The target is the dCTP deaminase domain-containing protein of *Ileibacterium valens*.

Target sequence: MLVDKQIKELHQSIFLEGYKQQNVKSVSYDVAIRSIYTASDEKEKTELNPGEFVMIATDVKVRVPDNMVISIGQRNSRIRMGLLVDGPKYFPGHETVVFIRAVNLSQDMITLKKGDGIAQLFFDLLPEVPDVTYNN

Starting binder sequence: MEEGFKLIERFEWEVDGADYDINVFRSEDGKSYLVDVNVANATKSVEEIKEEIKVFAAAFVQEESGSKSSDYSIRVRIN

A model of the two together, with the target as the first chain:
Amino acid sequence: MLVDKQIKELHQSIFLEGYKQQNVKSVSYDVAIRSIYTASDEKEKTELNPGEFVMIATDVKVRVPDNMVISIGQRNSRIRMGLLVDGPKYFPGHETVVFIRAVNLSQDMITLKKGDGIAQLFFDLLPEVPDVTYNN
Amino acid sequence: MEEGFKLIERFEWEVDGADYDINVFRSEDGKSYLVDVNVANATKSVEEIKEEIKVFAAAFVQEESGSKSSDYSIRVRIN
């Protein structure tokens, strides 16, 4: 797992768009909402009712290094309000905007908007470069 | 794989204990997308999974193409 210094040193090899040094934490990188998607609608703000979900395009685009996996982590503030956040693992060679899912598991409406901190990224170094990469 | 479609992206996603292998195909003219998902250890009905994948597919395709939803079609298939 990369620490803050390593994320800062390697940021140009990981982030294609949206890197902000102030978002680097001790062992993670905080990401924010850029766009919110329902079935066929894109929004910058939504009021998410109990049981509803949205997909979120975050404010970063990455290219995963050949010796690394990027994973999605939840934030304590979102867990406490009853918002579940998850997403896929991003494998070596994957070039993509980081997507996450948000599900309101509370009994209250939750407001989400562009610019809100929503999740964090963890960066794990692999012992070796795998034989099969994401791009095949 | 459908004739005239090309694999453009793949995601591996564990959702609520189920494993989704999401494969995104695009037609040669760029106006049709097929999102084909293999599910292992399903924890929801096919209909529920399909609704979730439709939202993901909309997000991915709009970010990939930069186009409005009226400029393309998306079909979701759950296996």
């Amino acid at each position: 797992m990369l620490v803050d210094k390593q994320i800062k040193e390697l940021h140009q090899s990981i982030f294609l768009e949206g890197y902000k040094q102030q978002n680097v934490k001790s062992v993670s990188y905080d990401v924010a909402i850029r766009s919110i998607y329902t079935a066929s609608d894109e929004k910058e703000k939504t009021e998410l009712n109990p049981g509803e979900f949205v997909m979120i395009a975050t404010d970063v685009k990455v290219r995963v290094p050949d010796n690394m996996v990027i994973s999605i982590g939840q934030r304590n503030s979102r867990i406490r309000m009853g918002l579940l956040v998850d997403g896929p693992k991003y494998f070596p060679g994957h070039e993509t905007v980081v997507f996450i899912r948000a599900v309101n598991l509370s009994q209250d409406m939750i407001t989400l908007k562009k610019g809100d901190g929503i999740a964090q990224l963890f960066f794990d170094l692999l012992p070796e470069v795998p034989d099969v990469t994401y791009n095949n | 794989m459908e004739e005239g479609f090309k694999l453009i992206e793949r995601f591996e996603w564990e959702v609520d204990g189920a494993d989704y292998d999401i494969n995104v195909f695009r037609s040669e003219d760029g106006k049709s997308y097929l999102v084909d998902v293999n599910v292992a250890n399903a924890t929801k009905s096919v209909e529920e999974i399909k609704e979730e994948i439709k939202v993901f597919a909309a997000a991915f395709v709009q970010e990939e193409s930069g186009s409005k939803s009226s400029d393309y079609s998306i079909r979701v298939r759950i296996n």

All structures and binding effects described here are computed predictions, and none has been tested experimentally.

## Mutant 1

Swapping in Arg10Gln + Val55Pro + Phe60Pro gives a far weaker predicted binder than the starting design, which remains the baseline. Originally, Val55 rests against target Thr38, Phe53 and Met55, Phe60 meets target Phe99, and the Arg10 backbone hydrogen-bonds to target Tyr134. The mutant cannot be placed reliably on the target. Proline lacks a backbone amide hydrogen, so introducing two probably distorts the binder's first helix.

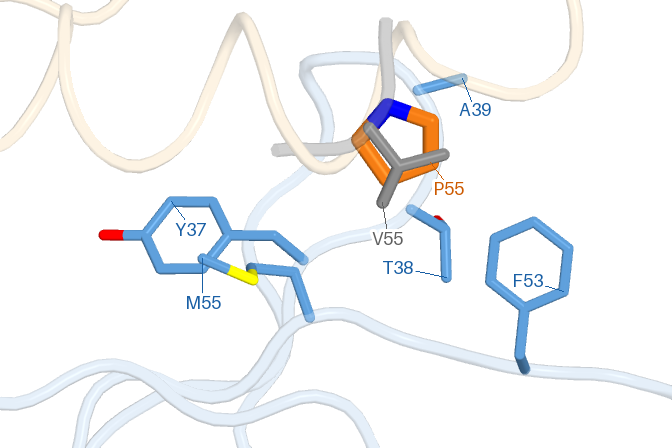
Val55Pro near target Thr38, Phe53 and Met55, with the old side chain gray, the new one orange and target residues blue. These views use one predicted model apiece and draw its polar contacts as dashes; a bond that most other predictions lack is treated as absent in the text.

## Mutant 2

With Glu52Gly + Val55Leu in place, predicted engagement is far worse than for the baseline, and no dependable binding arrangement emerges. Glycine can provide neither Glu52's salt bridge to target Arg101 nor its packing against target Phe53, and it tends to destabilize helices. Leucine may also crowd the space that Val55 occupies. The pair is discarded with the individual effects unresolved.

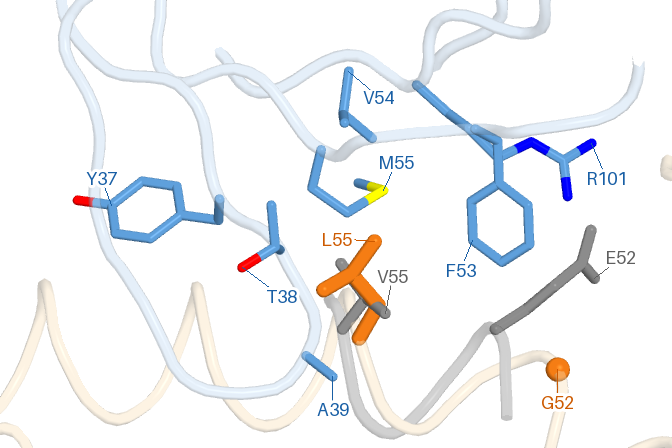
Val55Leu + Glu52Gly near target Phe53, Met55 and Arg101.

## Mutant 3

Arg10Ile leaves predicted binding about level with the baseline and is not retained. This position, on the binder's first strand, hydrogen-bonds to target Tyr134 through its backbone. Isoleucine keeps that bond, which plausibly explains why the charged side chain is dispensable.

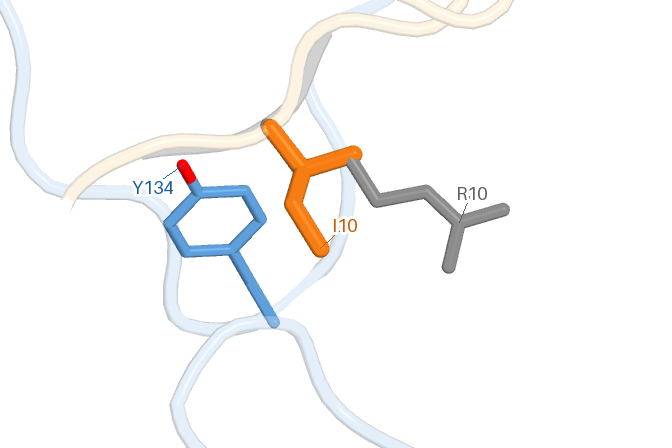
Arg10Ile beside target Tyr134.

## Mutant 4

Once Val15Ile + Glu51Lys is introduced, the modeled interaction is strengthened, and this mutant becomes the baseline. Before and after, strand position 15 only grazes target Asp86 and Arg101, as helix position 51 does target Phe53. Binder Trp13 exchanges contact with target Met55 for Ile100, and Arg10 loses its backbone bond. These small shifts do not explain the gain.

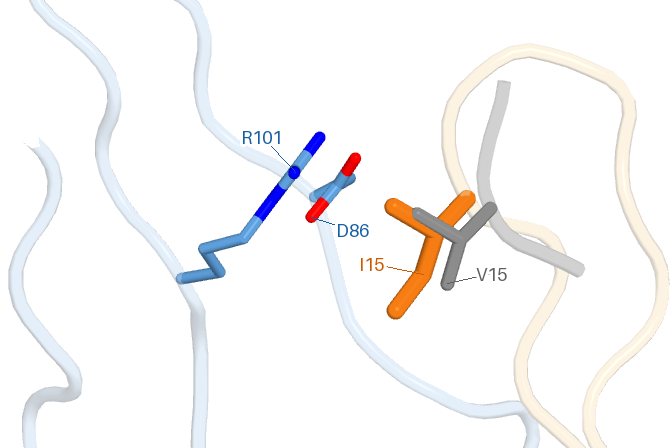
Val15Ile near target Asp86 and Arg101.

## Mutant 5

If the binder carries Ala58Lys, it is expected to bind more strongly, so the baseline adopts this mutation. From the binder helix, alanine scarcely reaches target Tyr37, whereas lysine lies against target Ala39, Ser40 and Asp41. The longer side chain probably helps by covering previously unused surface. Binder Arg10 and Trp13 also recover the contacts they had just lost.

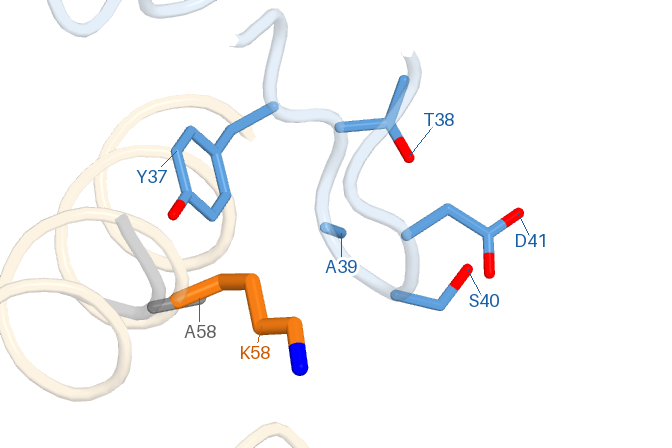
Ala58Lys beside target Tyr37, Ala39, Ser40 and Asp41.

## Mutant 6

Substituting Glu9Leu + Asp16Asn + Glu63Ile produces a much weaker predicted binder, and the baseline stands. Strand residue Glu9 gives up hydrogen bonds to target His94 and Thr96, and loop residue Asp16 its salt bridge to target Arg101. In the helix, Ile63 retains packing but lacks glutamate's salt bridge to target Arg34 and hydrogen bond to Tyr37. Added nonpolar contact apparently cannot offset these combined polar losses.

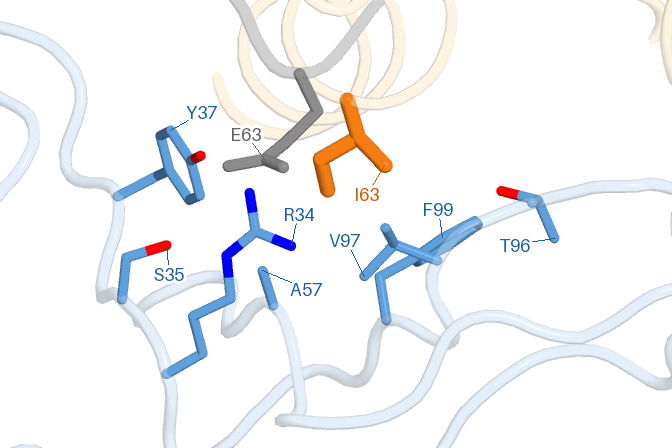
Glu63Ile among target Arg34, Tyr37, Val97 and Phe99.

## Mutant 7

With Tyr72Met, the target is predicted to be engaged far less well, and the mutation is rejected. This loop tyrosine only brushes target Ala39, and methionine makes no persistent contact. Although binder Glu9, Lys51 and Val55 each lose an interaction, the contacts hardly account for so large a decline. The aromatic ring may instead support the binder's own fold.

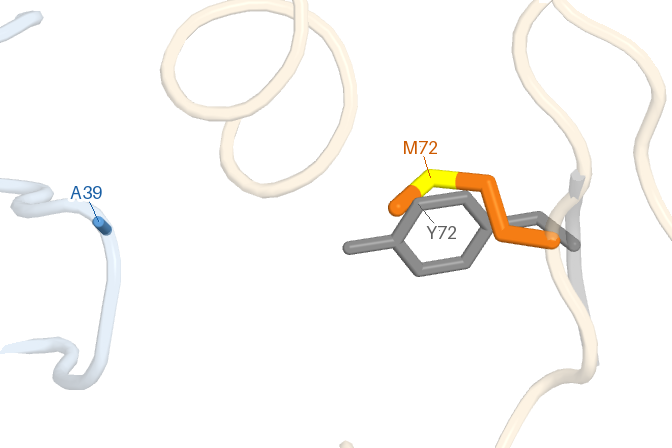
Tyr72Met near target Ala39.

## Mutant 8

For Phe11His + Glu52Gln + Glu63Gln, computed binding deteriorates, leaving the baseline unchanged. Strand residue Phe11 nestles against target Tyr90, His94 and Phe99, while the more polar histidine makes only glancing contacts. Gln52 reduces the salt bridge with target Arg101 to a hydrogen bond. Gln63 abandons target Arg34 and Tyr37, bonding instead to Thr96 and the Val97 backbone. Lost aromatic packing and lost charge pairing may both contribute.

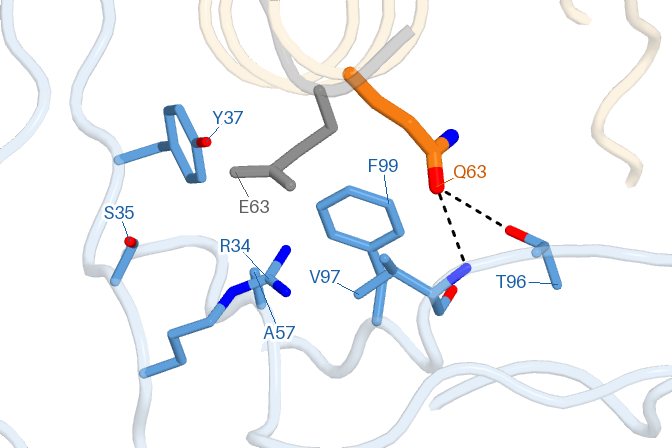
Glu63Gln among target Arg34, Tyr37, Thr96 and Val97.

## Mutant 9

Once Glu9Asp + Val24Ile + Gln62Arg is made, the predicted interaction is stronger, and all three mutations enter the baseline. In the helix, Arg62 keeps contact with target Tyr37 and converts a hydrogen bond with target Glu42 into a salt bridge. The shorter Asp9 holds target His94 but releases Thr96, and position 24, on the second strand, still lacks stable target contact. Binder Glu12 gains hydrogen bonds to target Tyr134 and, backbone to backbone, Lys89. Charge pairing and a better seated strand are both plausible causes.

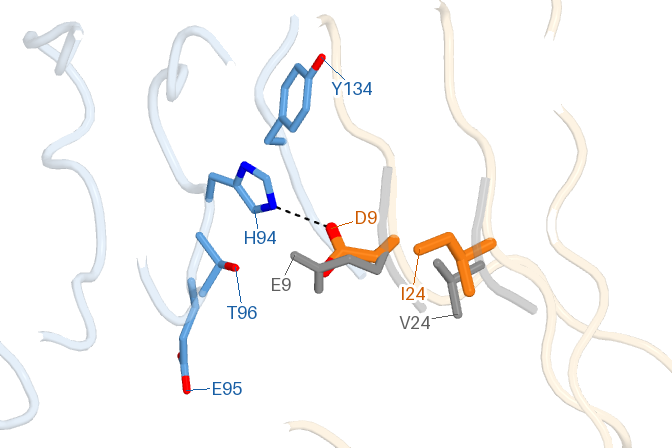
Glu9Asp + Val24Ile, with target His94, Thr96 and Tyr134.

## Mutant 10

If Glu12Tyr + Trp13Thr is applied, the binder is expected to bind much less strongly, so neither mutation is kept. The large ring of Trp13 spans target Met55, Asp86, Gly87, Pro88, Ile100 and Arg101 and donates a hydrogen bond to Asp86; threonine reaches only Pro88. Tyr12 stays against target Phe91 but loses the bonds to Lys89 and Tyr134. Both binder salt bridges to target Arg101 also disappear, suggesting that a central anchor has been dislodged.

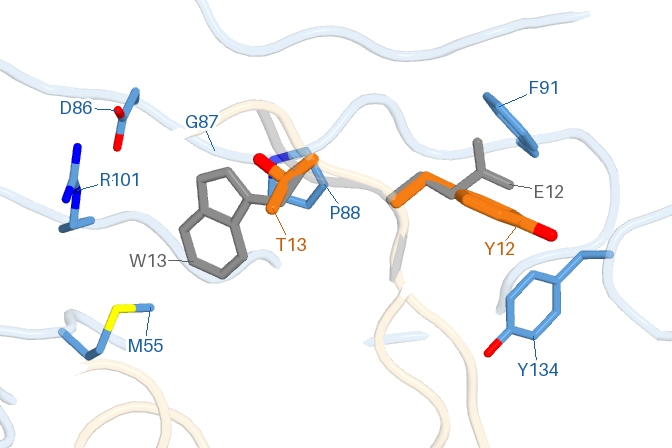
Trp13Thr + Glu12Tyr near target Met55, Asp86, Pro88, Phe91 and Arg101.

## Mutant 11

Swapping in Asp9Asn + Glu12Asp yields a binder predicted to perform much like the baseline, which is retained. Asn9 still hydrogen-bonds to target His94 and adds a bond to the Glu95 backbone. Asp12 preserves the bonds to target Lys89 and Tyr134 and the packing on Phe91. Hydrogen bonding therefore seems more important here than charge at position 9 or length at position 12.

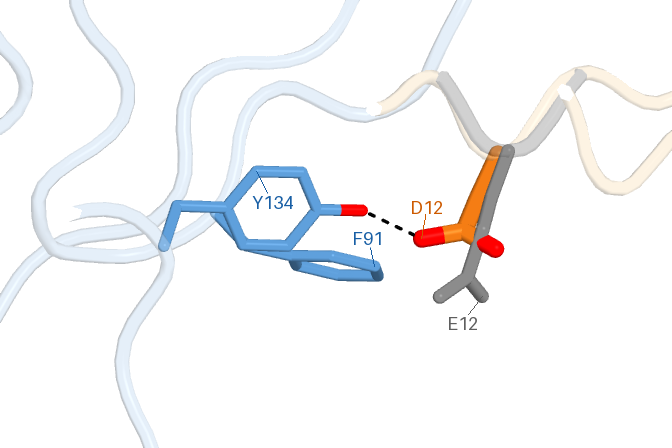
Glu12Asp beside target Phe91 and Tyr134.

## Mutant 12

With Glu52Tyr in place, modeled engagement is about as good as in the baseline, and glutamate stays. Tyrosine maintains packing against target Phe53 and replaces the salt bridge to target Arg101 with a hydrogen bond. The negative charge thus appears optional, at least when an aromatic side chain serves both partners.

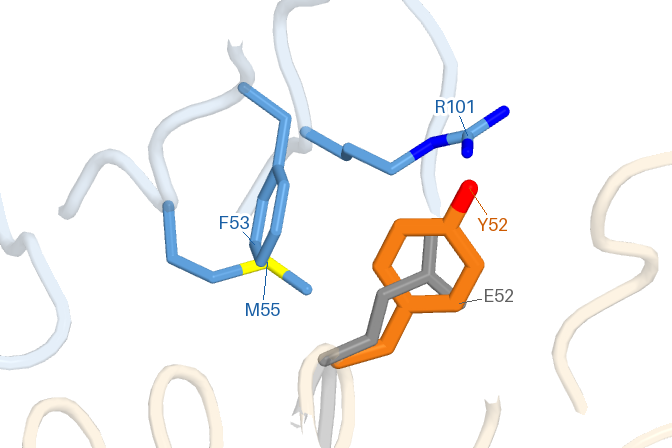
Glu52Tyr beside target Phe53 and Arg101.

## Mutant 13

Under Phe11Ile + Glu52Lys + Ala59Ile, predicted binding falls far below the baseline, and the mutant, having no credible placement on the target, is dropped. Each mutation poses a possible problem. Ile11 removes the ring that met target Pro88, Tyr90, His94 and Phe99. Lys52 brings a positive charge toward target Arg101, and Ile59 adds bulk where a small helix residue fitted against target Tyr37 and Phe99.

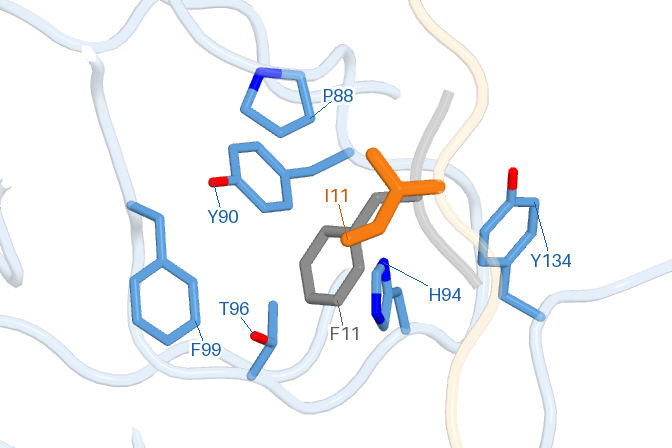
Phe11Ile, superimposed on the earlier design's pose, near target Pro88, Tyr90, His94 and Phe99.

## Mutant 14

Once Phe11Leu + Lys58Asn + Lys68Glu is introduced, the computed interaction is undermined, and the baseline is kept. Leucine makes only marginal contact where Phe11 packed, and neighboring Glu12 loses its hold on target Lys89, Phe91 and Tyr134. Asn58 still hydrogen-bonds to the target backbone but leaves Tyr37. Loop residue Glu68 places a negative charge near target Glu42, probably causing repulsion. No single mutation can be assigned the loss.

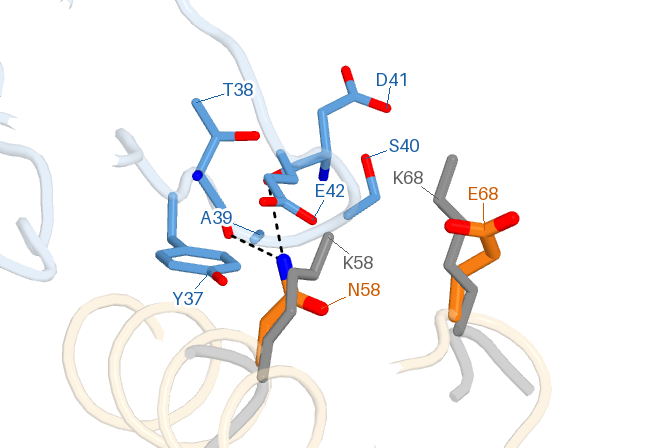
Lys58Asn + Lys68Glu along the target segment from Tyr37 to Glu42.

## Mutant 15

If the binder receives Lys58Leu, it is predicted to bind more strongly, making this the new baseline. Lysine had contacted target Tyr37 and hydrogen-bonded to the backbone of Thr38 and Ala39. Leucine forgoes those bonds and packs against target Tyr37 and Asp41, while binder Asp9 gains a bond to target Asn136. Since lysine outperforms alanine and leucine outperforms lysine, this position seems to reward hydrocarbon surface more than charge.

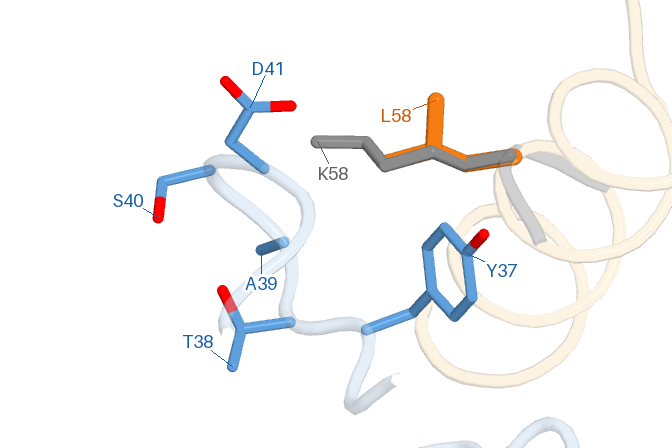
Lys58Leu beside target Tyr37, Thr38, Ala39 and Asp41.

## Mutant 16

Swapping in Glu14Val leaves predicted binding essentially at the baseline, and the mutation is not adopted. Either side chain at this strand position only skims target Asp86, which probably explains the tolerance. Binder Lys68 loses a salt bridge to target Glu42 without evident cost.

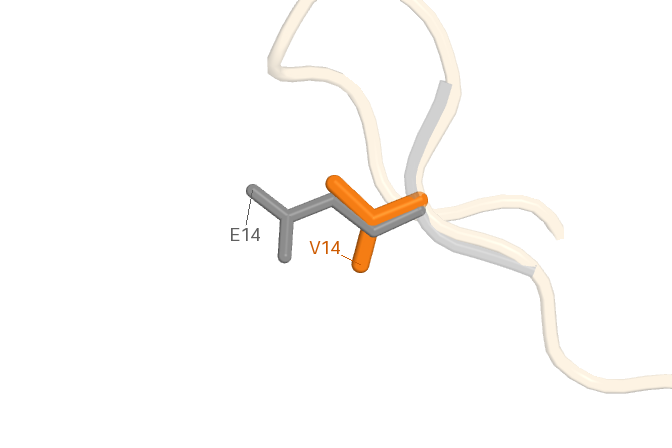
Glu14Val, with no target residue near enough to be drawn.

## The final design

The best design is mutant 15, which carries Glu9Asp + Val15Ile + Val24Ile + Glu51Lys + Ala58Leu + Gln62Arg. Its interface is modeled with confidence, and its predicted binding is far better than that of the starting design.

Final binder sequence: MEEGFKLIDRFEWEIDGADYDINIFRSEDGKSYLVDVNVANATKSVEEIKKEIKVFALAFVREESGSKSSDYSIRVRIN

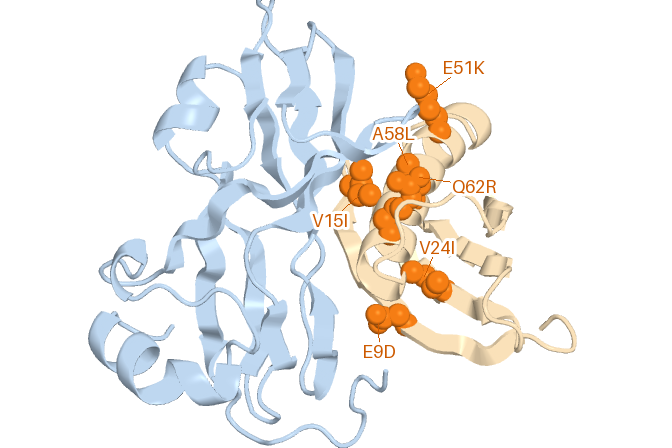
The final complex, with the target pale blue, the binder pale orange and side chains that differ from the start as orange spheres.

The predictions favor a binder that presents a strand and a helix to a largely nonpolar surface bordered by charges. On the strand, they favor Phe11 against target Pro88, Tyr90, His94 and Phe99, and Trp13 between target Met55, Asp86 and Arg101. Every mutant replacing either ring fares worse, although always alongside other mutations. Positions 9 and 12 suit polar side chains that hydrogen-bond to target His94 and Tyr134, respectively, while positions 10 and 14 tolerate nonpolar replacements.

On the helix, Val55, Phe56, Ala59 and Phe60 cover target Tyr37, Phe53, Met55 and Phe99, and Leu58 has direct support as an extension of this patch. At the margins, the models favor Glu63 opposite target Arg34, Arg62 near the acidic target pair Asp41 and Glu42, and glutamate or tyrosine at position 52 opposite target Arg101. They argue against replacing binder Tyr72 with methionine and, less directly, against proline or glycine in the helix, added bulk at positions 55 and 59, and like charges facing target Arg101 or Glu42.